Antibody recognition of alkyl hydroperoxide reductase C

The surface covered by this antibody Fv on alkyl hydroperoxide reductase C from Thiobacillus denitrificans combined a largely polar helix with neighboring strands and loops bearing nonpolar and charged side chains. In the starting design, the light-chain loops spread over the strands and loops, both chains met the helix, and the heavy chain reached another helix near the target's C-terminus.

Target: MISIGNTVPDVTCEAYLPDGRIEAVSLAHYRGKWLVLFFWPLDFTFVCPTEIRAYSDLSHDFDVSGAVLLGASVDSAHAHRAWVRQGLGAVRFPMLGDVSRALAQGFGVLAESGVAVRATFIINPEGRVVSVAANDLNVGRSARETLRLLHALQSGELTACEWQPGEAFVAAA

Starting design: VH: EVKLVESGGGLVKPGGSLKLSCTASGIDSSNYPRSWVRQIPEKRLEWVASILNKKNTYYPDSVKGRFTISRDNVRNILYLQMSSLRSEDTALYYCARHGSDDYWGQGTLVTVSS VL: DIVMTQAAFSNPVTLGTSASISCRSTKSLRHVVAYNSIYWYLQKPGQSPQLLIYQALFRLSGVPDRFSSSGSGTDFTLRISRVEAEDVGVYYCAQNINGRATFGGGTKLEIK

Structure prediction before any mutation:
């Protein structure tokens, strides 16, 4: 599993987007923003869709917090689209199709079975991993905990340098 | 019941200062982005300050250097310190808390006049 | 900063018919990923602004499905199917790229 402080891999995937299009997405495109990336094993199988619904329900909270929310599995973007249309329902974040497994390999979450383990990463605007979690999933609560952790890391990241009690926080450049 | 209540508005002479407050009750606002938006009646909305956390603040050029947004997360209060006020700053000032539920106050009137 | 442009008035509509409200930005709102940083607000007479749609696509909870948004890049449209009397007000588009929000001038929805 990728370590705290490491730069995320420069991987490009096709993604099924919230507006219905399929386009190539690179993680390097998100420099300057916080990134939340979570993985699930497979579409259409024993995956509990409630985690995906919980993240989708919080997409506005992530957006206004200056963060981009992404999900990924080894299924193609076309499989994601079919899943959304056939039962999962509308998803308010890009669904990356990691067909090559390069994304899951780069994050160290590719299992021997060839699917991604359930894991969530928070990545700072410089492209460095600042949180890694492989959770026992609890419906709805894990997405809210990710949001709370994001806010805590944003405060700590901005105070990492010369902050002292009573001083202003560093403004974004 | 969720309430955002602005206070501190009033009449002030050009060049003067005011400090607006926004008290949030019935909701946790401490980890959410906050903003001040002003409006002259029947005119467009104008964003004037936002704060993501204590360090990330943003202002349009029209007020930069004159207005300061800050927050007290313990008391759940948002502030707008306004200085070097001009007649064009006359407006109704709204505070907001953004997120999956987007909340706005009712506004506090600031009048800058001789 | 990015300028958002709206017409001050919609074409007047009959209750129960559709209305469209246009918004144009001076810079593409299509971000690093494929979603657009545009927001639609309604301000009813005497009320505070109310967010209807975020990121060009998503209705907030409690917003009727007769409200929808389309467009990309620099041109965006809010559509209201089956307009009701309670839809009267001023509609604002807004962008919030990099935390520096700007609003359009507002479009007043008129009923015949």
């Amino acid at each position: 599993m990728i370590s705290i402080g490491n730069t995320v891999p420069d991987v490009t995937c096709e993604a099924y987007l919230p507006d219905g299009r399929i386009e190539a997405v690179s993680l390097a495109h998100y420099r300057g923003k916080w990134l939340v990336l979570f993985f699930w094993p497979l579409d259409f199988t024993f995956v509990c869709p409630t985690e995906i619904r919980a993240y989708s329900d919080l997409s506005h909270d992530f957006d206004v917090s200056g963060a981009v929310l992404l999900g990924a599995s080894v299924d193609s973007a076309h499989a994601h689209r079919a899943w959304v249309r056939q039962g999962l329902g509308a998803v308010r974040f890009p669904m990356l199709g990691d067909v090559s497994r390069a994304l899951a390999q780069g994050f160290g979450v590719l299992a021997e079975s060839g699917v991604a383990v359930r894991a969530t990463f928070i990545i700072n605007p410089e492209g460095r991993v600042v949180s890694v979690a492989a959770n026992d999933l609890n419906v709805g609560r894990s997405a809210r905990e990710t949001l709370r952790l994001l806010h805590a890391l944003q405060s700590g990241e901005l105070t990492a340098c010369e902050w002292q009690p009573g001083e202003a926080f560093v403004a974004a450049a | 019941e969720v309430k955002l209540v602005e206070s501190g508005g009033g009449l002030v002479k050009p060049g003067g200062s005011l400090k607006l407050s926004c008290t949030a009750s019935g909701i946790d606002s401490s980890n959410y982005p906050r903003s001040w938006v002003r409006q002259i009646p029947e005119k467009r909305l104008e964003w004037v300050a936002s704060i993501l956390n204590k360090k990330n603040t943003y202002y349009p050029d029209s007020v930069k250097g004159r207005f300061t947004i800050s927050r007290d997360n313990v008391r759940n209060i948002l502030y707008l310190q306004m200085s070097s006020l001009r007649s064009e700053d006359t407006a109704l000032y709204y505070c907001a808390r953004h997120g999956s539920d987007d909340y706005w106050g009712q506004g506090t009137l600031v009048t800058v006049s001789s | 900063d990015i300028v958002m442009t709206q017409a001050a008035f919609s074409n007047p509509v009959t209750l129960g018919t559709s209305a469209s409200i246009s918004c144009r930005s001076t810079k593409s709102l299509r971000h690093v990923v494929a979603y657009n940083s545009i927001y639609w607000y309604l301000q009813k007479p005497g009320q505070s602004p109310q967010l209807l749609i975020y990121q060009a696509l998503f209705r907030l909870s409690g917003v009727p499905d007769r409200f929808s948004s389309s467009g990309s890049g620099t041109d965006f449209t809010l559509r209201i199917s089956r307009v009701e009397a309670e839809d009267v007000g001023v509609y604002y588009c807004a962008q919030n790229i990099n935390g520096r929000a700007t609003f359009g001038g507002g479009t007043k929805l008129e009923i015949k």

All structures and binding effects described here were computed, not measured. Residues are numbered sequentially along each chain, not by an antibody convention.

1. Heavy-chain N53Q was evaluated against the starting design, and the prediction was roughly neutral. The asparagine had only grazed target Q154 and L158, whereas the longer glutamine hydrogen-bonded to target S65 and lay against H151. These added contacts brought no clear advantage, and the starting design remained the running best.

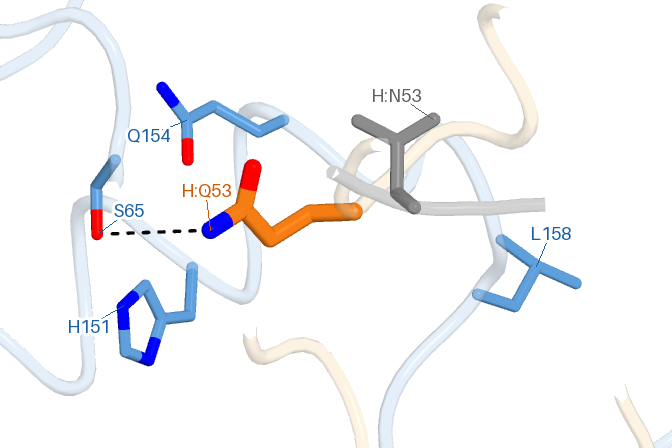
Heavy-chain N53Q near target S65, H151, Q154 and L158, with the old side chain gray, the new one orange and target residues blue. Dashes in these pictures mark polar contacts in a single prediction; the description keeps to bonds found in a majority of the models.

2. Owing to light-chain Y54N, the complex was predicted to weaken greatly. This framework tyrosine had hydrogen-bonded to target S59 and R92 while resting against H60, and the variant yielded no reliable bound structure. Asparagine probably lacked both the reach and the ring surface for that role. Tyrosine was retained.

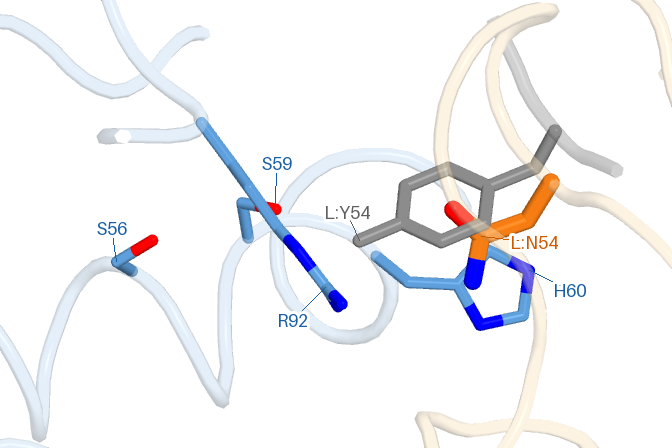
Light-chain Y54N with target S56, S59, H60 and R92.

3. The binder was changed by light-chain R59E, and predicted binding was impaired. The arginine's backbone had hydrogen-bonded to target R92, which the glutamate scarcely reached, and light-chain L51 lost contact with target H60. A charge complementary to target R92 apparently did not compensate, so the mutation was dropped.

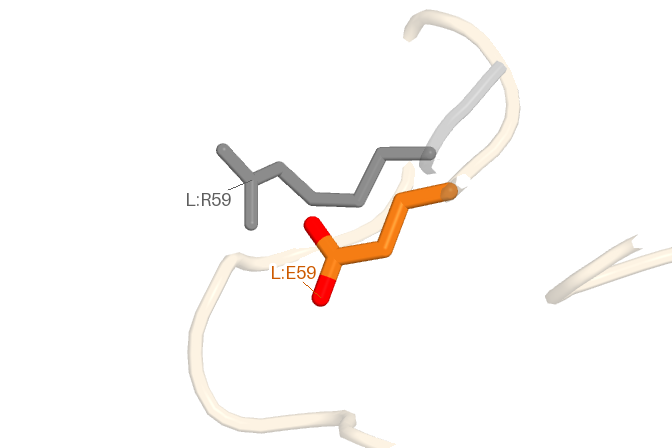
Light-chain R59E, with no target residue close enough to be drawn.

4. Heavy-chain K55R was, relative to the running best, predicted to benefit binding. Lysine had leaned on target L158, while arginine only brushed S155 and G156. Arginine spreads the same charge over a broader group, but these sparse contacts did not explain the gain. The variant became the running best.

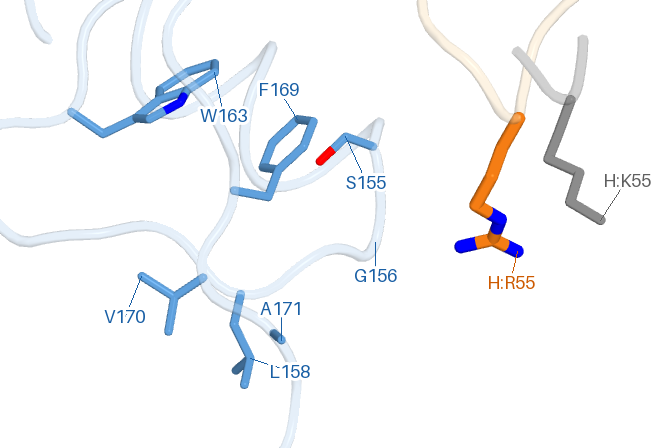
Heavy-chain K55R among target residues including S155, G156 and L158.

5. Heavy-chain G99R was assessed for its effect on binding, and the computed verdict was strongly unfavorable. The glycine backbone had hydrogen-bonded to target H60, and with arginine the antibody could not be placed with confidence. This close approach to the helix may have left no room for a large side chain. Glycine stayed.

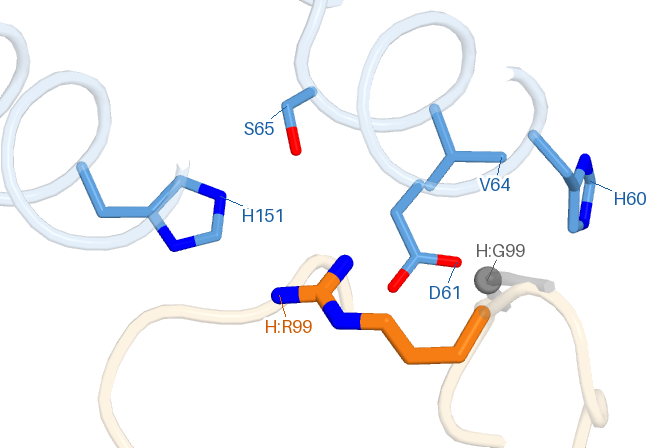
Heavy-chain G99R with target H60, D61, V64, S65 and H151.

6. With heavy-chain N56Q, the modelled complex weakened. A marginal contact with target Q154 gave way to none that persisted. Heavy-chain N31 gained contact with target H151, but heavy-chain N53, heavy-chain H98 and light-chain L60 parted from target S155, V64 and H60, respectively. The effect seemed indirect, and the variant was discarded.

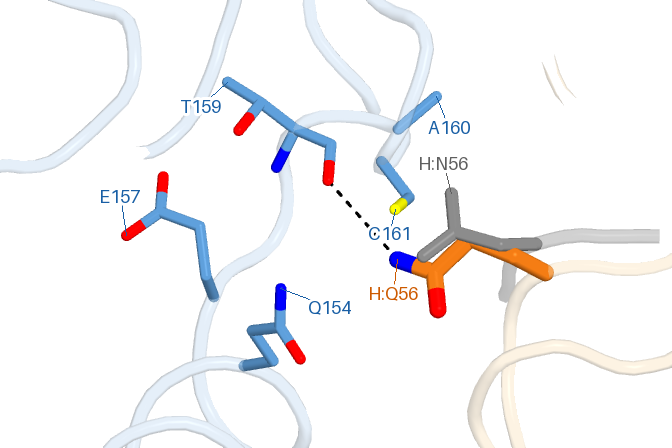
Heavy-chain N56Q with target Q154, E157, T159, A160 and C161.

7. Light-chain L60T was introduced, and a large predicted impairment followed. Leucine had lain against target H60, whereas threonine found no lasting partner, and the backbone hydrogen bond from light-chain R59 to target R92 disappeared. The shorter, more polar side chain probably could not cover the histidine ring. Leucine was kept.

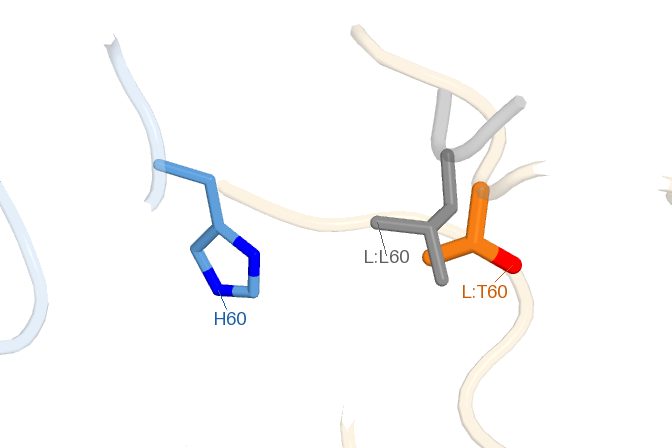
Light-chain L60T beside target H60.

8. Light-chain R30W was expected to be detrimental to binding compared with the running best. Arginine had formed a salt bridge with target E23, while tryptophan held no steady contact. Light-chain R59 and L60 also lost their links to target R92 and H60. An uncharged ring was presumably a poor partner for the carboxylate, and arginine remained.

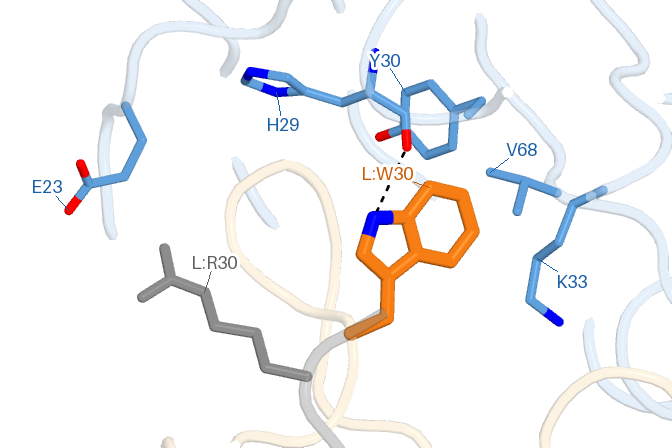
Light-chain R30W with target E23, H29, Y30, K33 and V68.

9. Heavy-chain L52V was evaluated, and the prediction for binding was strongly unfavorable. Leucine had fitted against target S65, but valine only skimmed V64, and light-chain L60 came away from target H60. Although both side chains are aliphatic, valine was probably too short to span the gap. The running best stood.

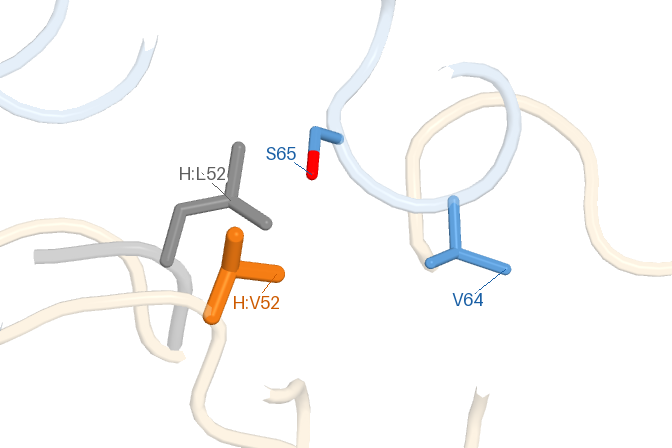
Heavy-chain L52V beside target V64 and S65.

10. As a result of heavy-chain N53G, the complex was computed to weaken. Asparagine had rested on target S155 in the running best, and glycine offered no replacement contact. Since glutamine had been tolerated earlier, the cost may have come from having no side chain or from a looser loop. Asparagine was retained.

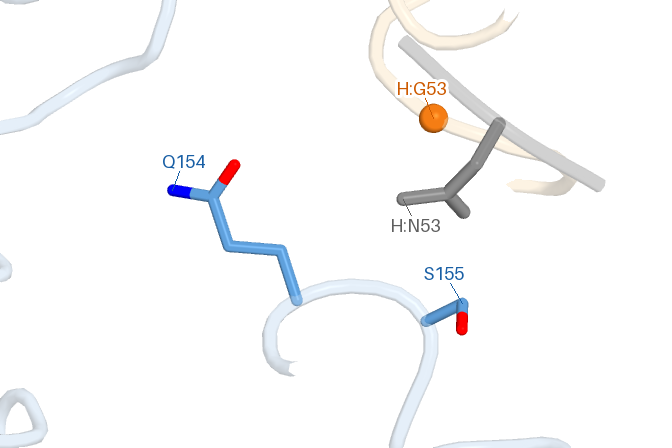
Heavy-chain N53G beside target Q154 and S155.

11. The binder received light-chain Y35T, and predicted binding suffered. Tyrosine had nestled against target V68 and P94 and hydrogen-bonded to the L69 backbone. Threonine hardly reached target V68, and light-chain V32 lost contact with target Y30. A hydroxyl seemed insufficient without the ring that positioned it and covered the nonpolar patch. Tyrosine stayed.

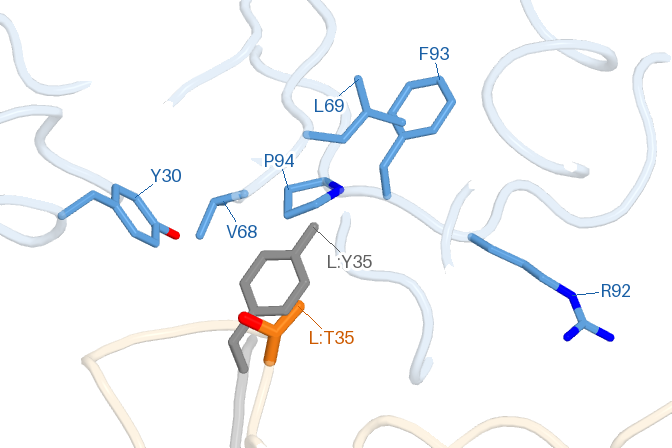
Light-chain Y35T with target Y30, V68, L69, R92, F93 and P94.

12. Heavy-chain H98Y was predicted to be highly detrimental relative to the running best. Both rings met target V64, and new contacts included a hydrogen bond from heavy-chain D102 to target H60. However, light-chain Y54 and R59 lost hydrogen bonds to target S59 and R92, and light-chain Y35 left target V68. The larger ring may have shifted how the Fv sat, and it was not adopted.

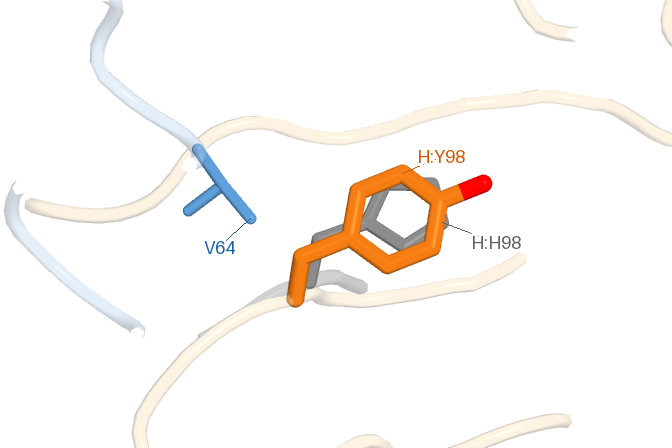
Heavy-chain H98Y beside target V64.

13. Light-chain S37Y was assessed for its effect on binding, and the computed verdict was strongly favorable. Serine had lacked a consistent partner, whereas tyrosine settled against target K33, although light-chain V33 lost contact with target V25. An aromatic ring can cover a lysine's methylene groups, which plausibly explained the gain. The mutation joined heavy-chain K55R in the running best.

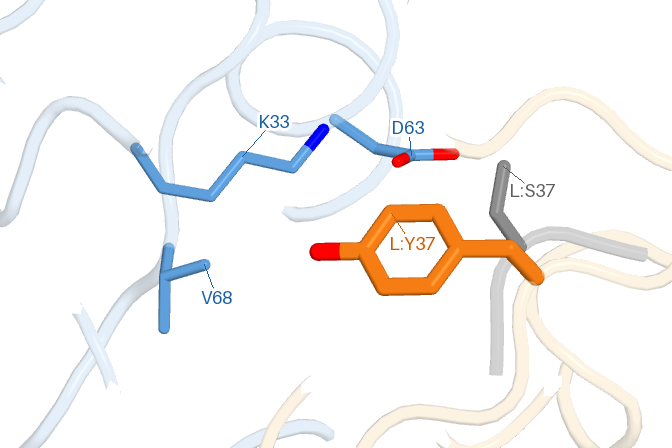
Light-chain S37Y with target K33, D63 and V68.

14. Owing to heavy-chain K54N, the modelled complex weakened. Lysine had made no stable contact, and asparagine merely grazed target Q154. Neighboring heavy-chain N53 exchanged its contact with target S155 for a hydrogen bond to Q154. These small shifts left the loss unexplained, and lysine was kept.

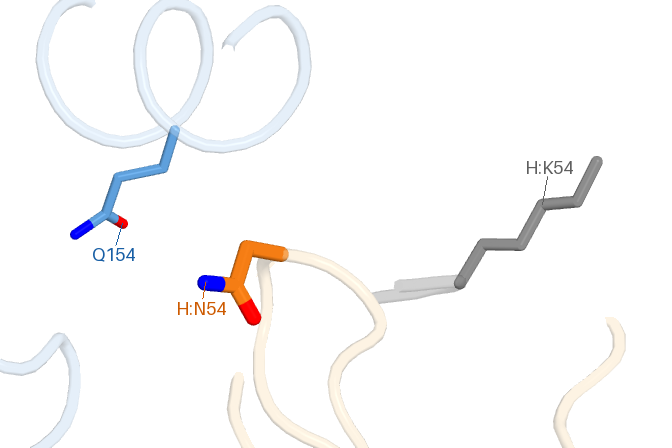
Heavy-chain K54N near target Q154, with the old binder superimposed on the new pose.

15. The binder was changed by light-chain V33P, and predicted binding was enhanced. Proline preserved valine's contact with target H29 and its backbone hydrogen bond to Y30, and also pressed against Y30. Light-chain H31 gained contact with target K33. Proline restricts the backbone and may have steadied a suitable loop shape. The mutation was carried forward.

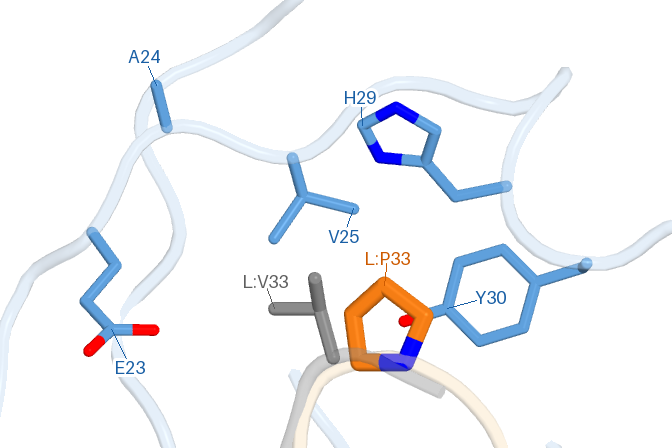
Light-chain V33P with target E23, A24, V25, H29 and Y30.

The best design overall combined heavy-chain K55R with light-chain V33P/S37Y. It was predicted to bind far better than the starting design, with a confidently modelled interface.

Final design: VH: EVKLVESGGGLVKPGGSLKLSCTASGIDSSNYPRSWVRQIPEKRLEWVASILNKRNTYYPDSVKGRFTISRDNVRNILYLQMSSLRSEDTALYYCARHGSDDYWGQGTLVTVSS VL: DIVMTQAAFSNPVTLGTSASISCRSTKSLRHVPAYNYIYWYLQKPGQSPQLLIYQALFRLSGVPDRFSSSGSGTDFTLRISRVEAEDVGVYYCAQNINGRATFGGGTKLEIK

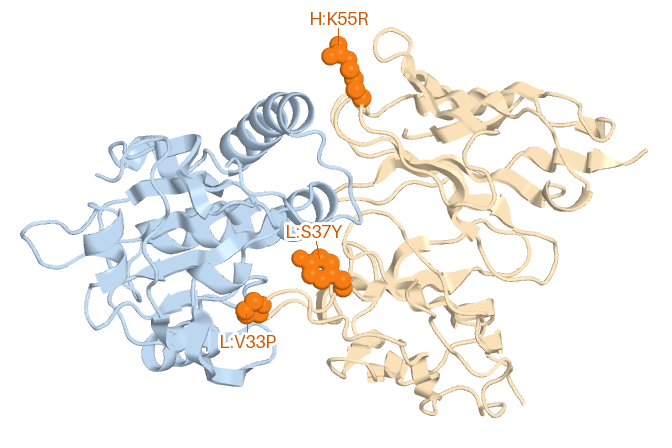
The final complex, with the target pale blue, the binder pale orange and side chains differing from the start as orange spheres.

On the target's central helix, the predictions favored keeping the starting residues. Target H60 was met by an aromatic ring at light-chain Y54, an aliphatic side chain at light-chain L60 and the backbone of heavy-chain G99. Target V64 and S65 were better served by heavy-chain H98 and L52 than by a larger ring or a shorter branch. Hydrogen bonds from heavy-chain S100 to target D61, and from light-chain Y39 and Q55 to target D63, also lined this helix, although those positions were not varied.

Beside the helix, the predictions favored rings: light-chain P33 against target H29 and Y30, light-chain Y35 over target V68 and P94, and light-chain Y37 against target K33. They also preferred basic residues at light-chain 30 and 59 and heavy-chain 54 and 55, an amide at heavy-chain 53 and asparagine at heavy-chain 56, often for less evident reasons. They argued against shortening side chains that already reached the target, removing those positive charges, or adding bulk at heavy-chain 98 and 99.